Student: Which surface does this minibinder cover on its target, a DUF982 domain-containing protein?

Target sequence: MNRLEFFTPVRIARGHGEPVEEIDNVSEAMTFLRHWPKGRRGPVYQCALNCCAAALAGQMSAEEARKAFKGFARITRLLDDDIALPIRGERMDSAYTPRR

Starting binder: PSFVERLLESGDLDVLLYVLLKIVEENPGISRSYIEILENIYRLQDEDARDLARPFIWNLRQALGVSEEEFDKMVRKQYRRYMRERRRRRQ

Predicted starting complex, target first:
């Protein structure tokens, strides 16, 4: 396996009727990010972009970059197994509770 | 493995995320976008949350300009503070 290949492809499902796109390496993830709409480039997008760039530069493993890219895809509802996100309302309520 | 790594792999995820939040809050030079990322991680299932927390920590450490050892000490400090506060609530 070359240095930039993912152990497990990230499977992108944009919507009904669209074929699943498999992202198999850092270069493909970077290409996906560069075509992502500019109005939807929030902090999680930037985290994934930074990590993919770091992996290309040899500063981060491809697997860590894959995890960042998958996280971006999960949060933006792009994964083919995005049936539902669990509610985590119980966590942080004892340690971090927003006022009101 | 470092303390950070132990928390990532087998520790209480809610404690890890709380500790990371405190580090961001106590370092005003760190962009508020890091808090938004943590809020997104908070909403994920544990496996996905741990997976995204790892690259988040890498990014945060770069933004802080600290070594892995220095960052591990910051995490330990906040963890001990959390544990003291948790024990007070049992009084």
């Amino acid at each position: 396996m070359n240095r930039l290949e993912f152990f497990t492809p990230v499977r992108i499902a944009r919507g009904h009727g669209e074929p699943v796109e498999e992202i198999d390496n850092v270069s493909e993830a970077m290409t996906f990010l560069r075509h992502w709409p500019k109005g939807r480039r929030g902090p999680v997008y930037q985290c994934a972009l930074n990590c993919c760039a770091a992996a290309l530069a040899g500063q981060m493993s491809a697997e860590e970059a894959r995890k960042a890219f998958k996280g971006f895809a999960r949060i933006t509802r792009l994964l083919d197994d995005d049936i539902a996100l669990p509610i985590r309302g119980e966590r942080m309520d004892s340690a971090y509770t927003p006022r009101r | 493995p470092s303390f950070v790594e132990r928390l990532l792999e087998s520790g209480d995820l809610d404690v890890l995320l709380y500790v990371l939040l405190k580090i961001v809050e106590e370092n005003p030079g760190i962009s508020r976008s890091y808090i938004e990322i943590l809020e997104n991680i908070y909403r994920l299932q544990d496996e996905d949350a741990r997976d995204l927390a790892r690259p988040f920590i890498w990014n945060l450490r770069q933004a802080l300009g600290v070594s892995e050892e220095e960052f591990d000490k910051m995490v330990r400090k906040q963890y001990r503070r959390y544990m003291r506060e948790r024990r007070r609530r049992r009084q």

Tutor: It covers a helical surface with small nonpolar residues and several positive charges, plus loop residues toward the target's C-terminus. Every structure and binding outcome here is computed, not measured.

Student: What happens with the binder swaps p.Tyr18Phe and p.Leu52Asp?

Tutor: They are predicted to weaken binding greatly. Tyr18, in helix 2, only grazes the target, while Leu52, in helix 4, rests on target Gly71. The variant cannot be placed reliably, so its contacts are unknown, but burying a charge against glycine is plausibly costly.

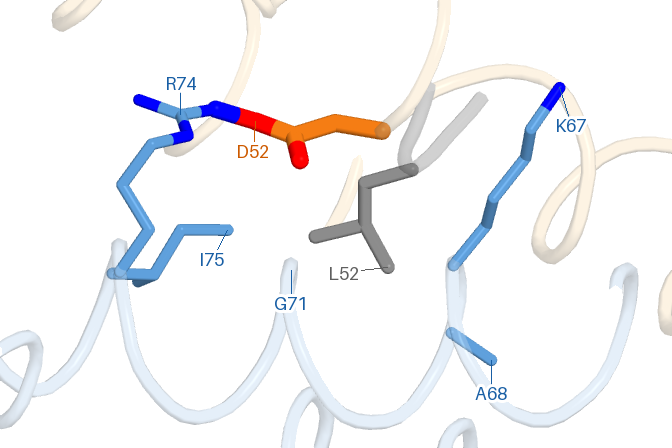
The p.Leu52Asp swap near target Gly71, with the old side chain gray, the new one orange and target residues blue. Only one of the repeated predictions is pictured each time, with dashes for its possible hydrogen bonds; the text follows the consensus of the predictions, so the two can differ.

Student: And p.Tyr42Phe with p.Asn59Gln?

Tutor: This pair is predicted to diminish binding. In helix 3, Phe42 keeps tyrosine's contact with target Met92 but loses its hydrogen bonds to target Arg88. In helix 4, Gln59 touches target Cys47 instead of hydrogen bonding to target Asn50. Either loss could be responsible.

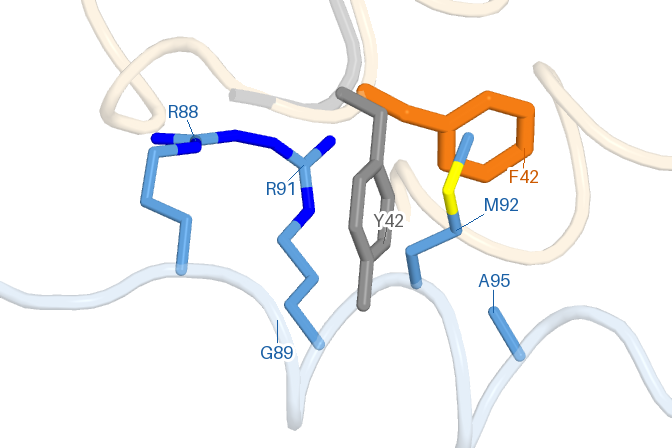
The p.Tyr42Phe swap beside target Arg88, Gly89 and Met92.

Student: What about p.Tyr42Ile with p.Leu52Ile?

Tutor: Binding is predicted to weaken. Ile52 still meets target Gly71, but Ile42 has no stable partner, losing target Arg88 and Met92, and the binder shifts. A short, branched side chain seems a poor substitute for tyrosine, though neither swap is isolated.

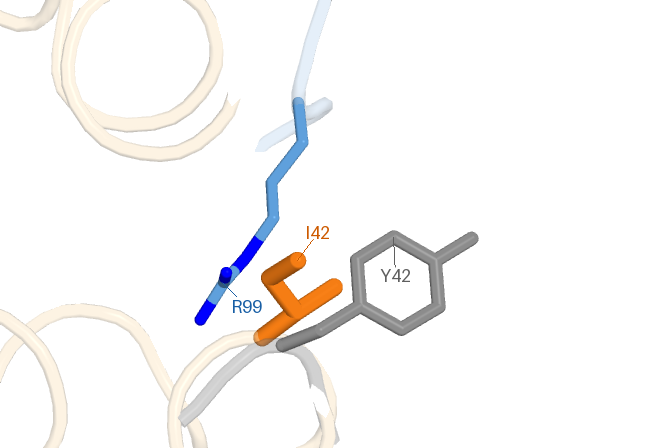
The p.Tyr42Ile swap with target Arg99, the old binder overlaid on the new pose.

Student: How does p.Ser33Glu fare alone?

Tutor: It is predicted to diminish binding. Both side chains lie against target Pro43 from helix 3, so the contacts do not explain the difference.

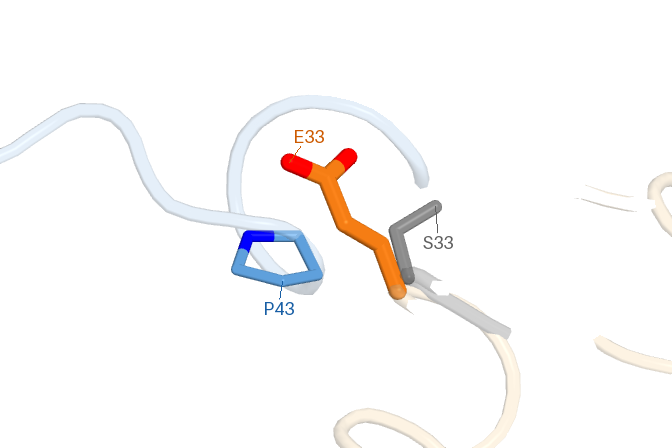
The p.Ser33Glu swap beside target Pro43.

Student: What do p.Leu7Phe and p.Ile37Leu do?

Tutor: They are predicted to strengthen binding, and both carry forward in the best design so far. Position 7, in helix 1, has no lasting target contact either way. In helix 3, Ile37 reaches only target Pro43, whereas Leu37 also reaches target Val44 and Cys47, although binder Asn40 loses target Val44. Leucine's shape probably suits this nonpolar patch, but Phe7 may contribute.

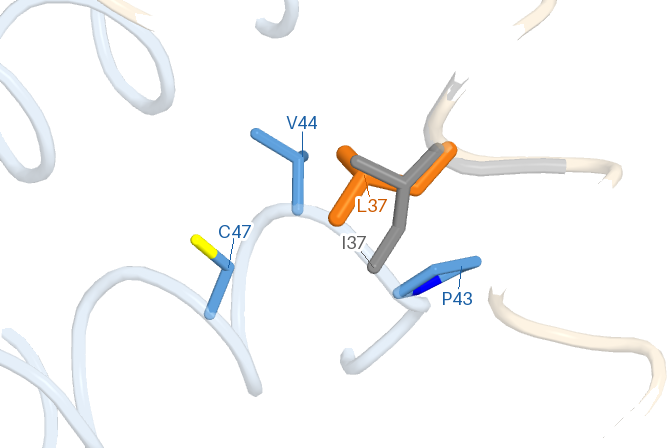
The p.Ile37Leu swap with target Pro43, Val44 and Cys47.

Student: And p.Arg43Asp with p.Asn59Ser?

Tutor: That variant is predicted to diminish binding sharply. Position 43, in helix 3, only brushes the target loop with either residue. Ser59 loses the hydrogen bond to target Asn50, perhaps being too short, and binder Tyr18 and Leu21 lose their contacts with target Ala95 and Tyr96, respectively.

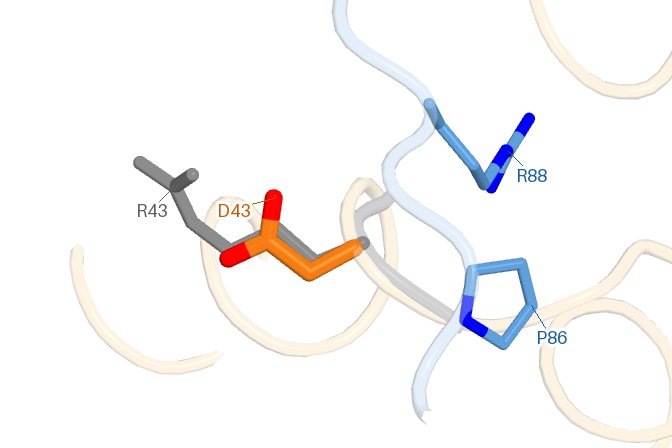
The p.Arg43Asp swap near target Pro86 and Arg88.

Student: What comes of p.Glu39Val with p.Asp48Tyr?

Tutor: Together they are predicted to weaken binding greatly. Val39, in helix 3, loses glutamate's hydrogen bond to the backbone of target Arg99. Tyr48, in helix 4, leans on target Arg74 but gives up aspartate's salt bridges to it and to target Lys70. That positive patch probably prefers an acid, though both swaps remove polar contacts.

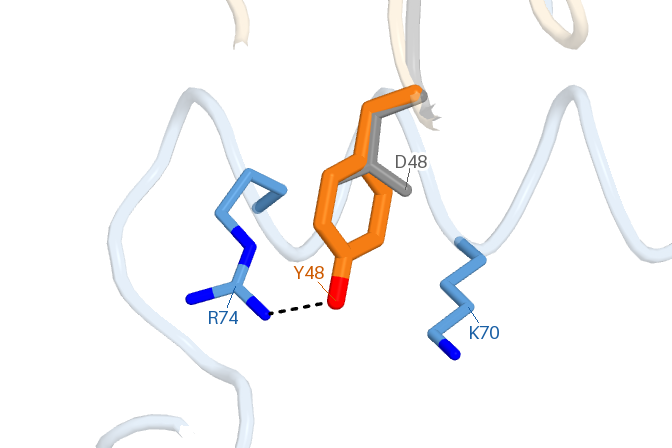
The p.Asp48Tyr swap with target Lys70 and Arg74, the old binder overlaid on the new pose.

Student: What about p.Arg43Phe by itself?

Tutor: Predicted binding is essentially unchanged, so Arg43 stays. Phenylalanine settles against target Ile87, which arginine only skims, but an added contact need not bring a gain.

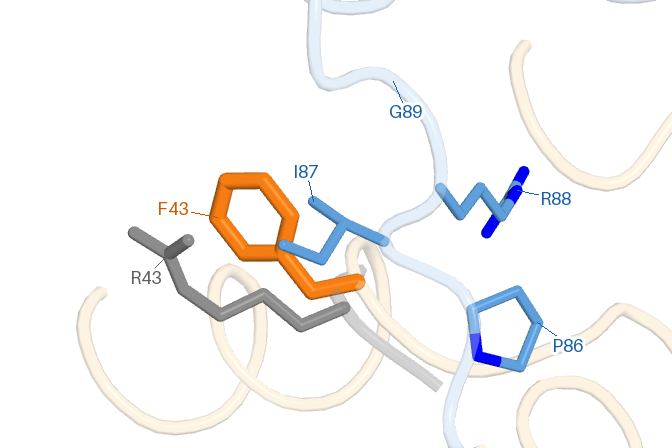
The p.Arg43Phe swap alongside target Pro86, Ile87 and Arg88.

Student: And p.Leu52Trp with p.Asn59Met?

Tutor: These are predicted to diminish binding substantially. Trp52 spreads beyond target Gly71 to target Val44, Ala68 and Ile75, while Met59 trades the hydrogen bond with target Asn50 for contact with target Cys47. The ring may be too bulky, or its extra packing may fail to repay the lost bond.

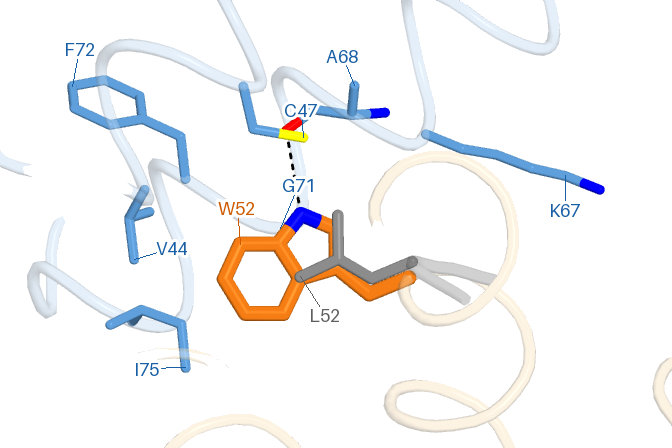
The p.Leu52Trp swap among target Val44, Ala68, Gly71 and Ile75.

Student: How do p.Trp58Phe and p.Tyr82Phe fare?

Tutor: They leave predicted binding about level, and neither is kept. In helix 4, Phe58 covers target Ala54 and Met60 as tryptophan does, suggesting that a smaller ring suffices. Position 82, in helix 5, has no consistent target partner before or after.

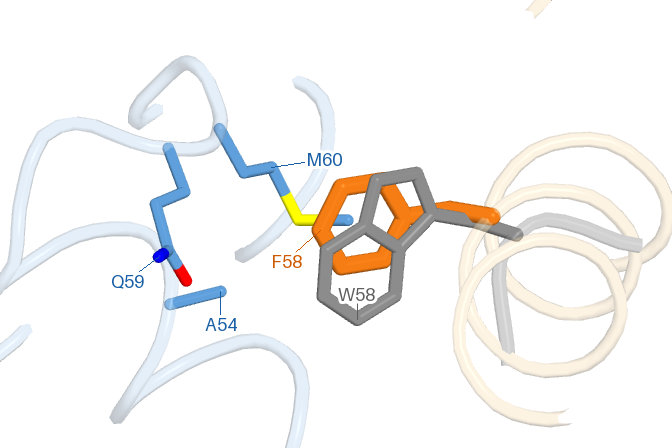
The p.Trp58Phe swap beside target Ala54 and Met60.

Student: What does p.Asp51Pro do?

Tutor: It is predicted to weaken binding severely. Asp51 lies against target Lys67 and forms a salt bridge with it, whereas the variant has no trustworthy placement. Proline removes the charge and may distort helix 4, and either effect could matter.

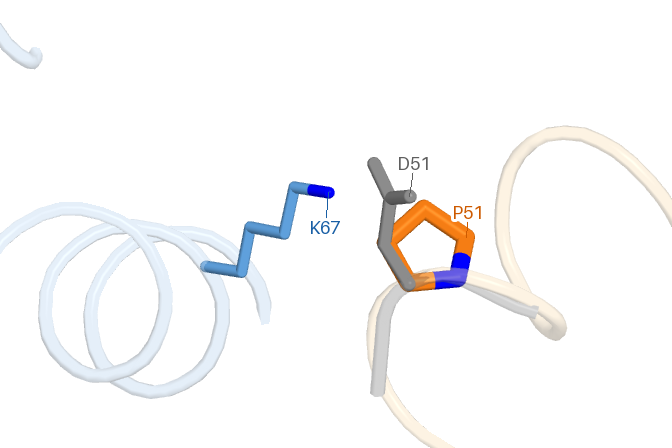
The p.Asp51Pro swap near target Lys67, the variant overlaid on the earlier design's pose.

Student: And p.Asp14Phe with p.Arg32Glu?

Tutor: Binding is predicted to stay much the same, so the best design so far stands. In helix 2, Asp14 forms a salt bridge with target Arg88 and touches target Met92; Phe14 meets target Ala95 instead. Position 32, in helix 3, holds no stable target contact either way. This salt bridge appears replaceable.

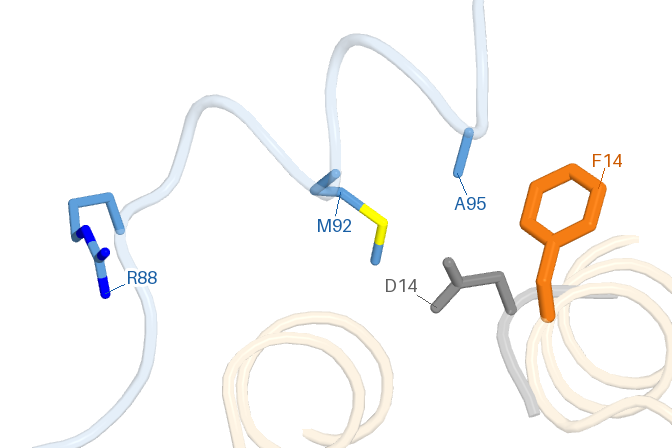
The p.Asp14Phe swap with target Arg88, Met92 and Ala95.

Student: What about p.Leu17Ser with p.Asn59Val?

Tutor: The pair is predicted to diminish binding greatly. Ser17, in helix 2, loses leucine's faint contacts with target Arg88 and Tyr96. Val59 only grazes target Asn50, its side chain cannot hydrogen bond, and the binder moves. Every replacement of Asn59 loses that bond and fares worse, suggesting it matters, although each comes with another swap.

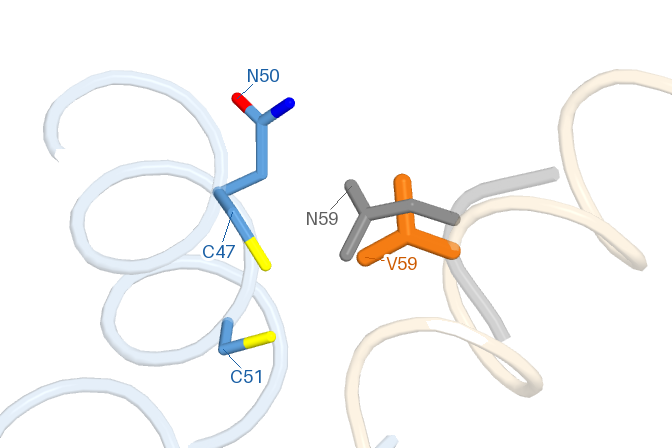
The p.Asn59Val swap near target Cys47, Asn50 and Cys51.

Student: How does p.Asn40Gln fare?

Tutor: This swap is predicted to boost binding and joins the best design so far. Both amides touch target Ile75 from helix 3. Elsewhere, binder Tyr42 gains contacts with target Arg91 and Pro98, while binder Ser33 loses target Pro43. The longer side chain may adjust the overall fit, but its own contacts do not explain the gain.

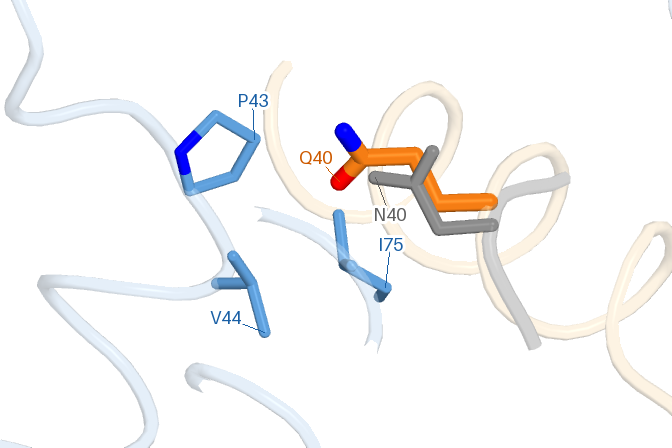
The p.Asn40Gln swap with target Pro43, Val44 and Ile75.

Student: And p.Gln45Pro with p.Pro55Ala?

Tutor: They are predicted to strengthen binding, and both are kept. Pro45, in the loop before helix 4, retains contact with target Pro86, and Ala55 with target Ala68. Binder Leu44 gains target Arg74, though helix 2 loses some contacts. Proline may steady the loop while alanine suits helix 4 better, but their contributions cannot be separated.

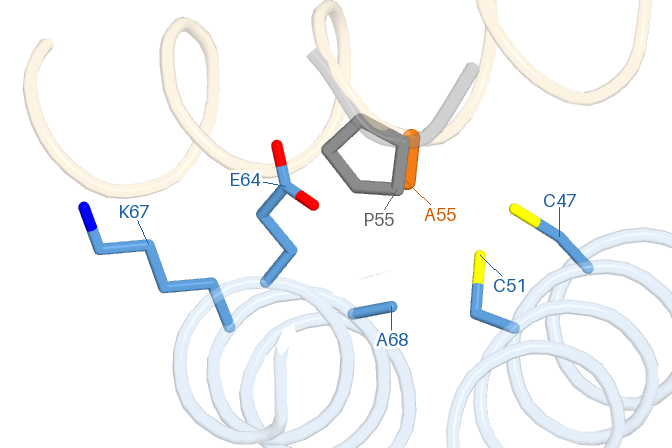
The p.Pro55Ala swap near target Glu64, Lys67 and Ala68.

Student: What comes of p.Glu39Gln with p.Ala55Leu?

Tutor: This variant is predicted to weaken binding sharply. In this design, neither residue at position 39 has a lasting target contact. Leu55 reaches beyond target Ala68 to target Cys51, Met60 and Glu64, which may reflect crowding in a space suited to a small residue.

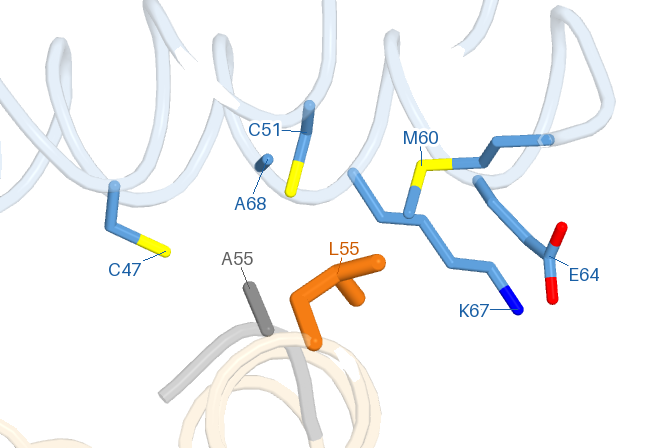
The p.Ala55Leu swap among target Cys51, Met60, Glu64 and Ala68.

Student: Which design is best overall?

Tutor: The one combining p.Leu7Phe, p.Ile37Leu, p.Asn40Gln, p.Gln45Pro and p.Pro55Ala, which together are predicted to boost binding greatly over the start.

Its sequence: PSFVERFLESGDLDVLLYVLLKIVEENPGISRSYIELLEQIYRLPDEDARDLARAFIWNLRQALGVSEEEFDKMVRKQYRRYMRERRRRRQ

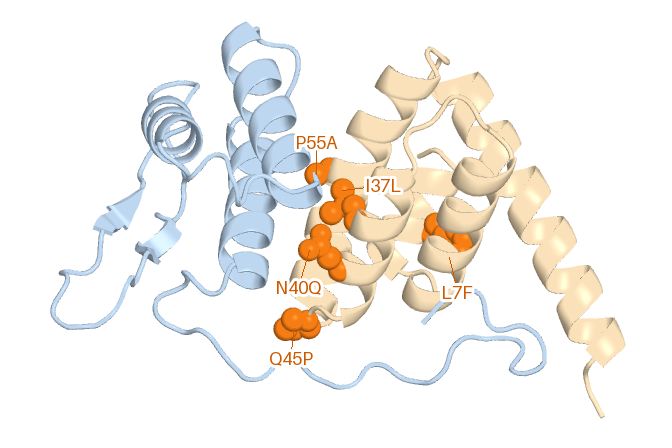
The final complex, with the target pale blue, the binder pale orange and side chains that differ from the start as orange spheres.

Student: So what does this target want from a binder?

Tutor: The predictions favor an interface carried mainly by helices 3 and 4 and their connecting loop. For packing, they favor Leu37 against target Pro43, Val44 and Cys47, Gln40 on target Ile75, Pro45 on target Pro86, Leu52 over target Gly71, a small Ala55 on target Ala68, and an aromatic ring at 58 over target Ala54 and Met60.

For polar contacts, they favor Tyr42 hydrogen bonding to the target loop around Arg88, Asn59 paired with target Asn50, and acids at 48 and 51 facing target Lys70, Arg74 and Lys67.

They disfavor glutamate at 33 and proline at 51. Less certainly, since the evidence comes from paired swaps, they disfavor charge or bulk at 52, bulk at 55, and giving up the polar contacts at 42, 48 or 59 for nonpolar packing.